The target is a MaoC domain protein dehydratase.

Target sequence: MPSFNIREGGALPRRDFKADTVQLFLYNAAIWNPHRIHYDLSYTQEHEGHPQLLIDGPLQGDWLTQMVEEWLDGEGELTAFRYSNRQAAYIGEVLIAEGRVTSCDGMVAELSLCLTKQDGITTTVAVANVRFT

Starting binder sequence: GESRRQAIVDALEEEFPGIVARGIASRDPEAFEPVVELMEEEGELVDINGVELRIAKRPAIDDPNETVYIALAVDNDIWYLFMFVEESN

In silico complex, binder last:
Amino acid sequence: MPSFNIREGGALPRRDFKADTVQLFLYNAAIWNPHRIHYDLSYTQEHEGHPQLLIDGPLQGDWLTQMVEEWLDGEGELTAFRYSNRQAAYIGEVLIAEGRVTSCDGMVAELSLCLTKQDGITTTVAVANVRFT
Amino acid sequence: GESRRQAIVDALEEEFPGIVARGIASRDPEAFEPVVELMEEEGELVDINGVELRIAKRPAIDDPNETVYIALAVDNDIWYLFMFVEESN
């Protein structure tokens, strides 16, 4: 059993995430994503009408899985993950990751996860399933 | 630094007319580790207009007429990474 008690309604430790230009570029290179909205500010502002470079939807998903993996602390595994992007997130913004156990049964649990901006706008929601070992 | 980063951009844009090369530079090799591994597996060491680079390419997922290129260079312990798209004729 993990070193912590798992119960419905239990909260995961909060985690903050932020990307800089180097981290965002490296992520997009590693996934072969050349969309200029992630690395070309003048293009993003002038042709796409966004105030700043965009943080990828999949990167936000990866941050949420990172929070879950840190919570599991080697005592479980992520068995399923799905996410939905709600609002644009921009470089330099701090995204607050939060999660809660929505159900658990023996050695398995389902989690509700989200990323929110500091002003309260939700950028990403997700559901994860885990199995404790 | 910036002058070296721009020189590499100029060399790439000369070799690949019409592209818009954008890149980053960093002294932190650990941040580049996943890209280095990718370039060792898929990249080819080339000399482009006097600049030694490791370059890799794949077809663009969203457009079969586009090829995505990633280029990596190291100079004076600074890592330079570039990405650009070339349209096929």
């Amino acid at each position: 059993m993990p070193s912590f008690n798992i119960r419905e309604g239990g909260a995961l430790p909060r985690r903050d995430f932020k990307a800089d230009t180097v981290q965002l570029f490296l992520y997009n290179a590693a996934i072969w994503n050349p969309h200029r909205i992630h690395y070309d500010l003048s293009y993003t502002q002038e042709h796409e009408g966004h105030p700043q470079l965009l943080i990828d939807g999949p990167l936000q998903g990866d941050w949420l899985t990172q929070m879950v993996e840190e919570w599991l602390d080697g005592e479980g595994e992520l068995t399923a993950f799905r996410y939905s992007n709600r609002q644009a997130a921009y470089i330099g913004e701090v995204l607050i990751a939060e999660g809660r156990v929505t159900s658990c049964d023996g050695m398995v649990a389902e989690l509700s996860l989200c990323l929110t901006k500091q002003d309260g706008i939700t950028t990403t929601v997700a559901v994860a399933n885990v199995r404790f070992t | 630094g910036e002058s070296r980063r721009q020189a590499i951009v100029d060399a790439l844009e000369e070799e690949f007319p019409g592209i818009v090369a954008r890149g980053i530079a960093s002294r932190d090799p650990e941040a580049f580790e996943p890209v280095v591994e990718l370039m060792e597996e898929e990249g080819e060491l080339v000399d482009i207009n006097g600049v030694e680079l490791r370059i890799a390419k794949r077809p663009a997922i969203d457009d079969p007429n586009e090829t995505v290129y990633i280029a990596l260079a190291v100079d004076n312990d600074i890592w330079y990474l570039f990405m650009f798209v070339e349209e096929s004729n």

All structures here are computer models, and the effects on binding are predicted from them rather than measured.

The first mutant, E41R in the binder's second helix, is predicted to impair binding. Neither glutamate nor arginine makes steady contact with the target, so the contacts do not explain the cost of reversing this charge. The starting design remains the baseline.

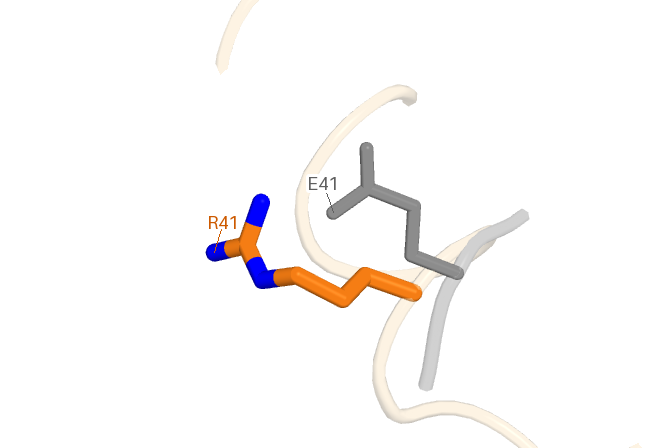
E41R has no target residue near enough to draw; close-ups show the old side chain in gray, the new in orange and any target residues in blue. The close-ups each come from a single predicted structure, whose polar contacts are dashed; the text goes by what most predictions agree on, which may be fewer bonds.

F32E, in the same helix, is also predicted to impair binding. The binder's Phe32 rests against the target's Leu26, which glutamate only grazes, and the binder's Met83 loses the target's Asn33 and Pro34. A carboxylate is probably a poor cover for a hydrophobic patch.

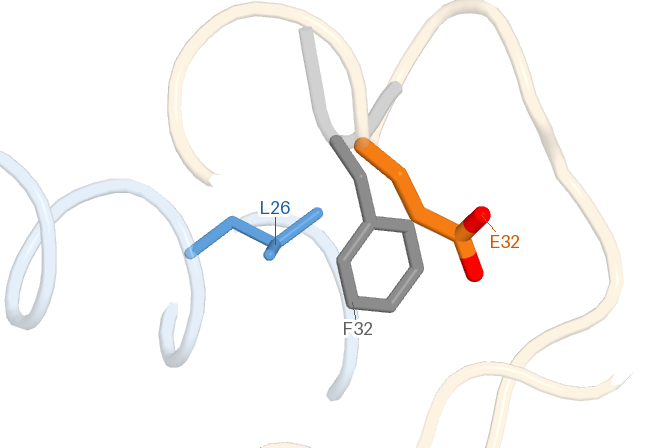
F32E beside the target's Leu26.

V20E/R22Y is predicted to improve binding and becomes the baseline. The binder's Arg22, on the first strand, forms a salt bridge with the target's Asp40 but lies near the like-charged Arg36. Tyrosine gives up both interactions and sits against the target's Phe25 and Tyr39. In the preceding loop, the binder's new Glu20 pairs with Arg36, which valine hardly reached, though it also approaches Asp40. Aromatic packing and better charge matching may both contribute.

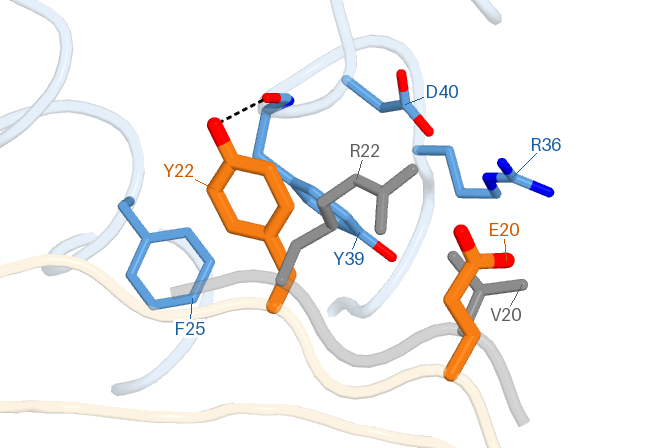
V20E and R22Y with the target's Phe25, Arg36, Tyr39 and Asp40.

With A31F/L81V, the prediction is impaired binding. Phenylalanine on the binder's second helix reaches the target's Gln23, while valine on the fifth strand keeps leucine's contacts with the target's Phe25 and Leu26. The ring may be ill suited to a polar neighbor, but neither edit is tested alone.

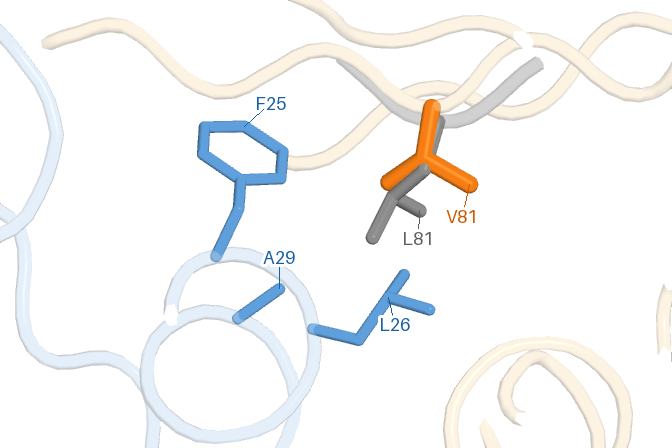
L81V facing the target's Phe25, Leu26 and Ala29.

Y22N/I70V is predicted to impair binding. Asparagine keeps the target's Tyr39 but loses Phe25. On the binder's fourth strand, valine still meets the target's Ala29 and Trp32, with one carbon fewer. Either edit could thin the hydrophobic packing.

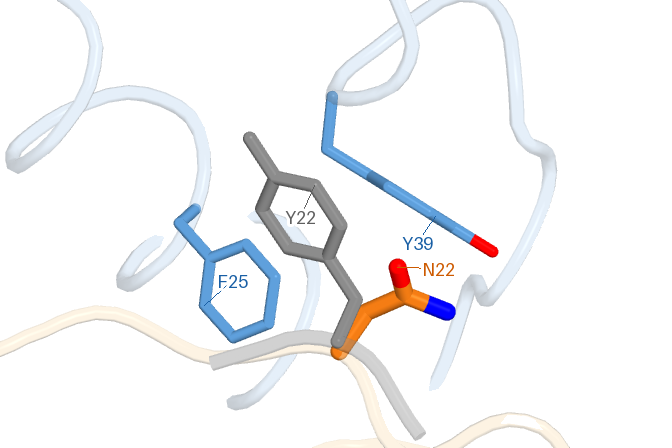
Y22N near the target's Phe25 and Tyr39.

I24T/F32L/Y69M is predicted to impair binding severely. The binder's Ile24, on the first strand, spans the target's Val22, Phe25 and Leu26, whereas threonine holds only Phe25. Leucine at binder position 32 retains Leu26, and methionine at 69 loses a marginal touch on the target's Trp32. Putting a hydroxyl in a nonpolar patch is a plausible cause, though the edits cannot be separated.

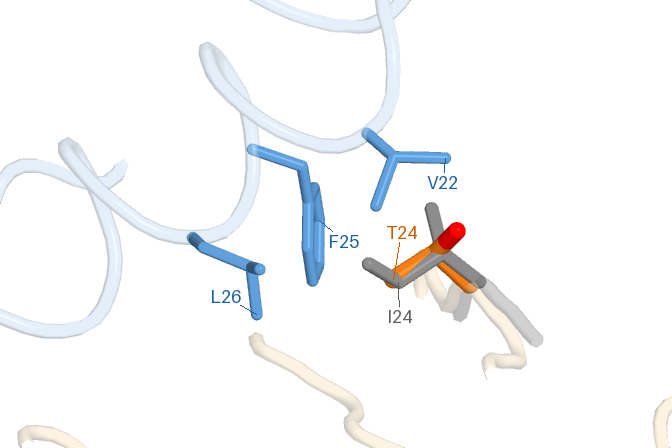
I24T with the target's Val22, Phe25 and Leu26.

A large predicted impairment also follows L38F/R58M. In the baseline, the binder's Leu38 (second helix) and Arg58 (third strand) both lie against the target's Trp32. The mutant cannot be placed reliably on the target, so its contacts are unknown. Reshaping the space around the tryptophan may spoil the fit.

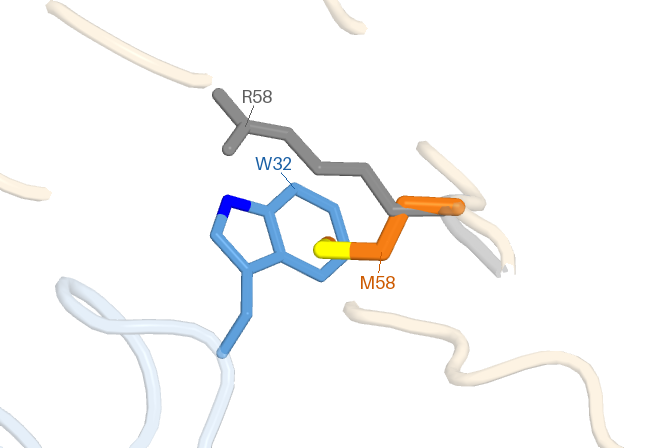
R58M near the target's Trp32, with the mutant overlaid on the earlier design's pose.

I24V alone is predicted to improve binding, and it joins V20E/R22Y in the baseline. Valine keeps the target's Val22, Phe25 and Leu26, and the binder's Glu20 no longer sits close to the target's Asp40. A slightly smaller side chain that stays nonpolar may let the strand settle more comfortably.

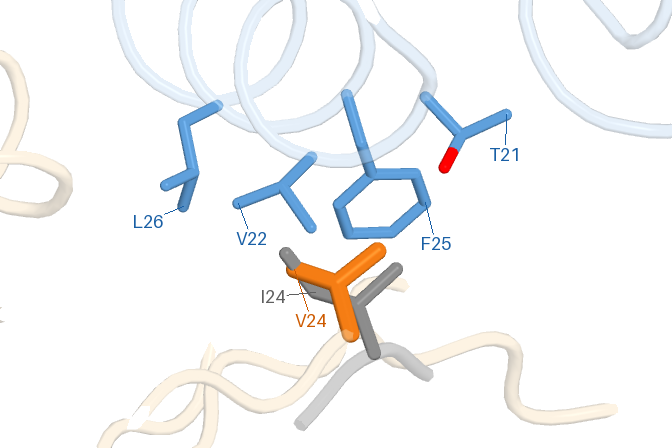
I24V among the target's Thr21, Val22, Phe25 and Leu26.

S26A/V35K is predicted to impair binding sharply. Binder position 26 only brushes the target's Val22 either way. On the second helix, the binder's Val35 covers the target's Ala29 and Ala30. Lysine loses Ala29, while touching the target's Leu26 and hydrogen bonding to its backbone, and the binder's Val24 loses Leu26. One hydrogen bond may not repay the cost of bringing a charge onto this nonpolar surface.

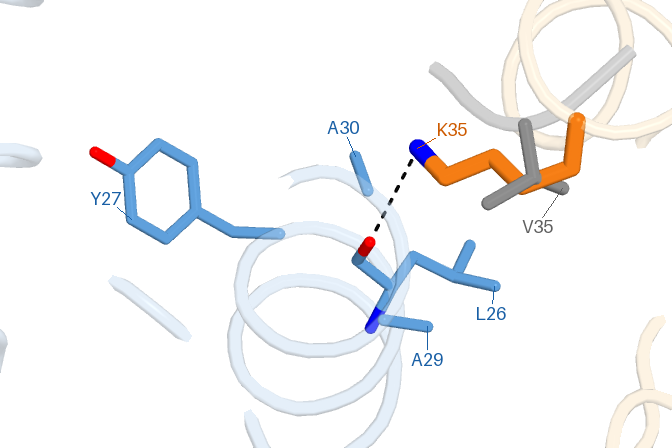
V35K beside the target's Leu26, Tyr27, Ala29 and Ala30.

V9I leaves predicted binding essentially unchanged and is not kept. Neither side chain, in the binder's first helix, has a lasting target contact. The binder's Glu20 again approaches the target's Asp40, which suggests that this proximity matters little by itself.

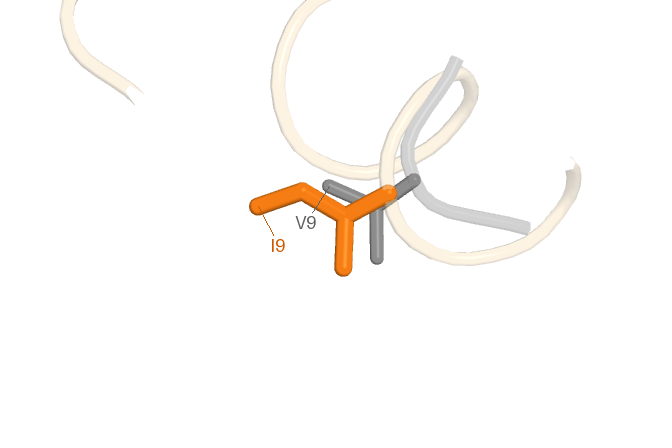
V9I, with no target residue close enough to draw.

F32W/F84M likewise makes little predicted difference, so the baseline stands. Tryptophan covers the target's Leu26 as phenylalanine did, and binder position 84 stays out of contact. The binder's Ile61 gains a backbone hydrogen bond with the target's Trp32, while its Val35 loses the target's Ala29 and Ala30. Gains and losses may cancel, and position 32 appears to tolerate a larger ring.

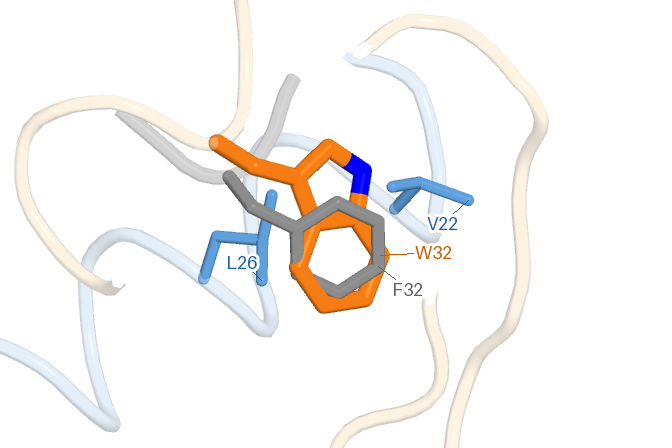
F32W with the target's Val22 and Leu26.

For V74I/L81A, predicted binding is again about the same, and neither edit is retained. Binder position 74 makes no steady contact, and alanine at 81 nearly lets go of the target's Phe25 and Leu26. The binder's Leu81 thus seems dispensable despite lying in the interface.

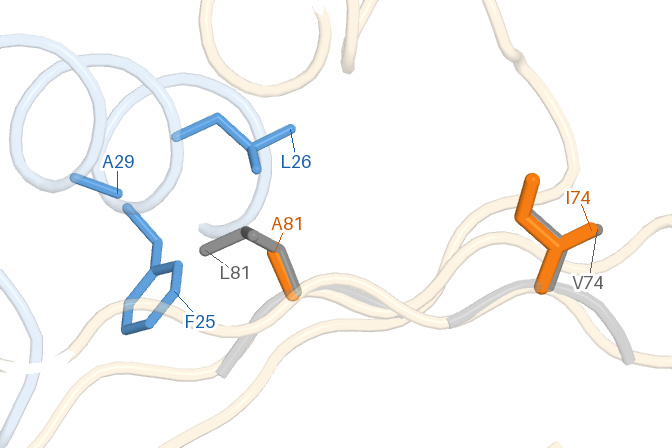
V74I and L81A, shown with the target's Phe25, Leu26 and Ala29.

Y22F/G23A/R58M is predicted to impair binding greatly. In the baseline, the binder's Tyr22 hydrogen bonds to the target's Asp40; phenylalanine keeps the packing but cannot make that bond. Alanine at 23, like glycine, scarcely reaches the target's Phe25. Methionine at 58 touches the target's Trp32 and Pro34, while the binder's Val68 loses Trp32. The missing hydroxyl is one suspect, and R58M, now in two heavily impaired mutants, is another.

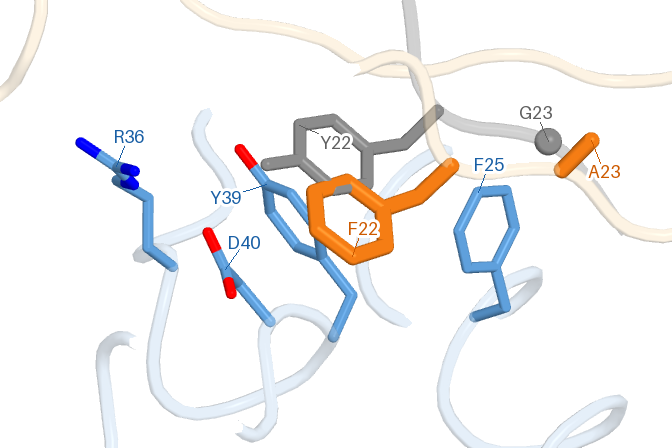
Y22F and G23A near the target's Phe25, Arg36, Tyr39 and Asp40.

V68I, on the binder's fourth strand, has no clear predicted effect and is set aside. Both side chains contact the target's Trp32 and Pro34, so the extra carbon seems to fit without adding anything useful.

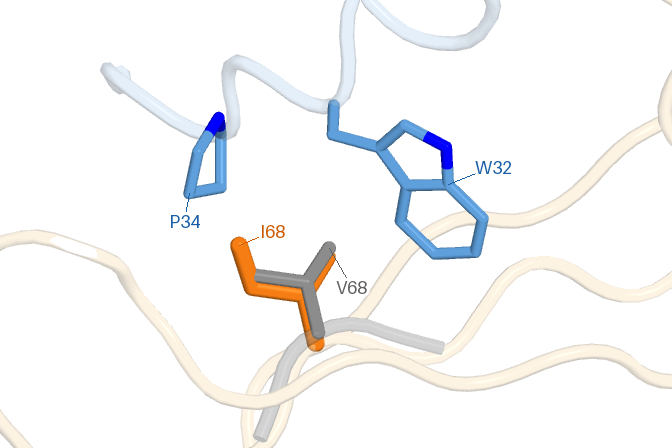
V68I against the target's Trp32 and Pro34.

Y22R/V24I/W79Q is predicted to impair binding markedly. Arginine regains its salt bridge with the target's Asp40, but loses Phe25 and again lies near Arg36. Isoleucine at 24 keeps valine's partners, and binder position 79 has no steady contact before or after. Two adopted edits are undone here, which probably accounts for much of the loss.

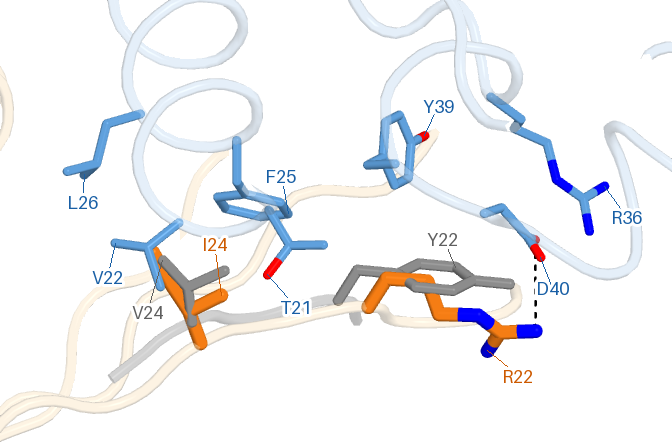
Y22R and V24I with target residues including Val22, Phe25, Leu26, Arg36, Tyr39 and Asp40.

The single edit A56Y is predicted to impair binding severely. The binder's Ala56, on the third strand, touches the target's Trp32, and with tyrosine no trustworthy bound arrangement emerges. The ring probably takes up room that the tryptophan needs.

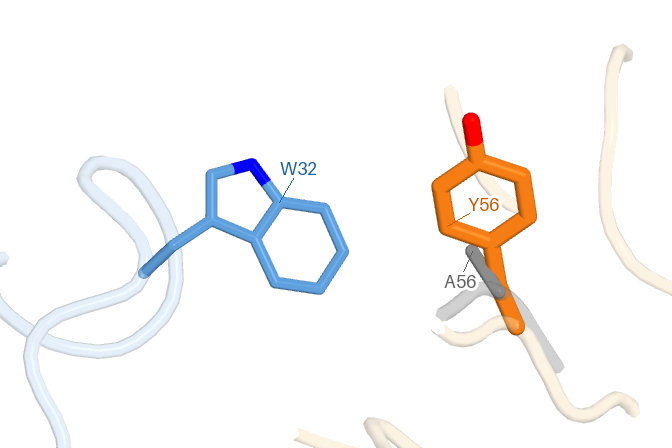
A56Y next to the target's Trp32.

P34I/M83I/V85N also brings a large predicted impairment. The binder's Met83, on the fifth strand, reaches the target's Phe25, Ala29, Asn33, Pro34 and Tyr39; the shorter, branched isoleucine loses Ala29 and Asn33. Asparagine at 85 sets a polar group against the target's Pro34 in place of valine. Isoleucine at binder position 34 has little contact, like the proline it replaces, but could alter the second helix. Any of these may contribute.

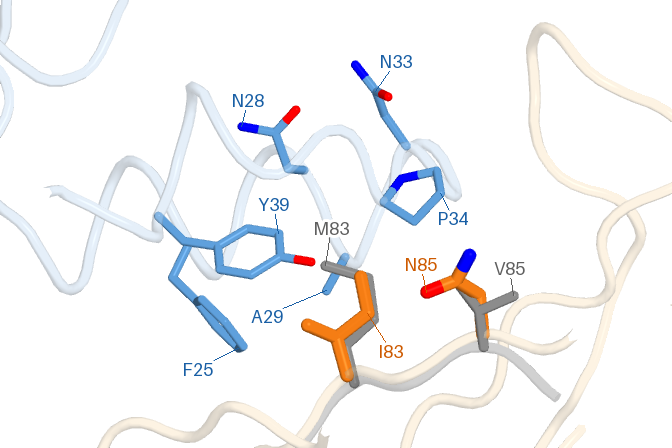
M83I and V85N with the target's Phe25, Asn28, Ala29, Asn33, Pro34 and Tyr39.

A31R/V46K/E66L is predicted to improve binding and becomes the baseline. Where alanine only skims the target, the binder's Arg31 forms a salt bridge with the target's Asp20 and lies along Val22. Binder positions 46 and 66 have no steady contacts before or after. The binder's loop residues Ala60 and Ile61 engage the target's Pro34 and Trp32, respectively, while its Ala56 loses Trp32. The salt bridge is an appealing explanation, although no mutant isolates it.

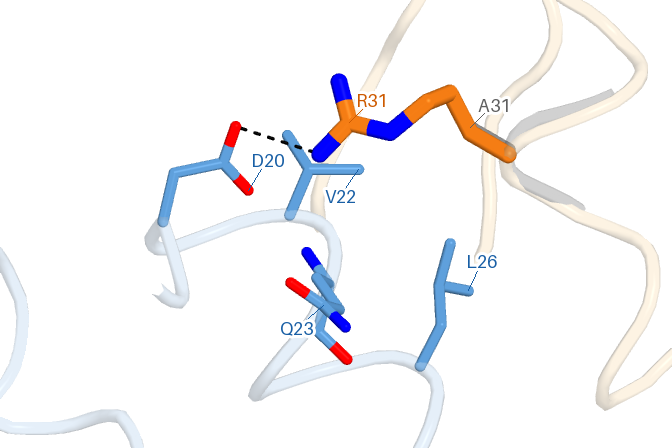
A31R with the target's Asp20, Val22, Gln23 and Leu26.

The best design therefore carries V20E/R22Y/I24V/A31R/V46K/E66L. It is predicted to bind much better than the starting design, and its interface is modelled with confidence.

Final binder sequence: GESRRQAIVDALEEEFPGIEAYGVASRDPERFEPVVELMEEEGELKDINGVELRIAKRPAIDDPNLTVYIALAVDNDIWYLFMFVEESN

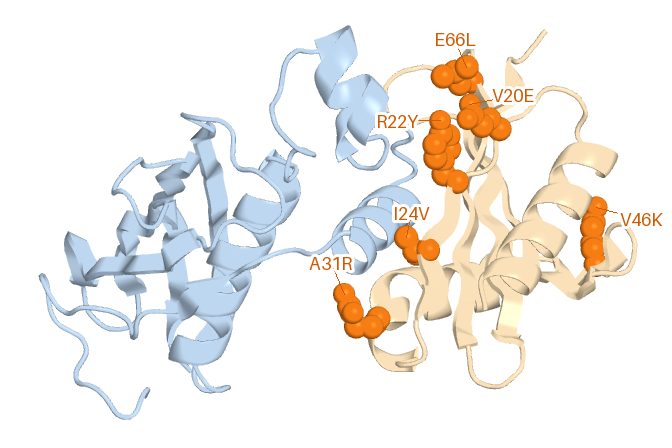
The final complex, with the target in pale blue, the binder in pale orange and side chains that differ from the start as orange spheres.

The predictions favor a binder that covers the target's Val22, Phe25, Leu26, Ala29 and Ala30 with nonpolar side chains: valine at binder positions 24 and 35, an aromatic ring at 32 and a long, flexible methionine at 83. Position 81 seems forgiving. Around the target's Trp32 and Pro34, they favor keeping the binder's Leu38, Arg58, Ile70 and Val85, with valine or isoleucine at 68 and a small residue at 56.

At the polar margins, they favor tyrosine at binder position 22, which joins aromatic packing to a hydrogen bond with the target's Asp40, and arginine at 31, opposite the target's Asp20. Glutamate at binder position 20 is also retained, though its pairing with the target's Arg36 is not evident in the final model. Several of these preferences rest on combined edits and are tentative. The things to avoid are charged or polar groups on the hydrophobic patch, a positive charge at 22 beside the target's Arg36, and bulky rings crowding the target's Trp32.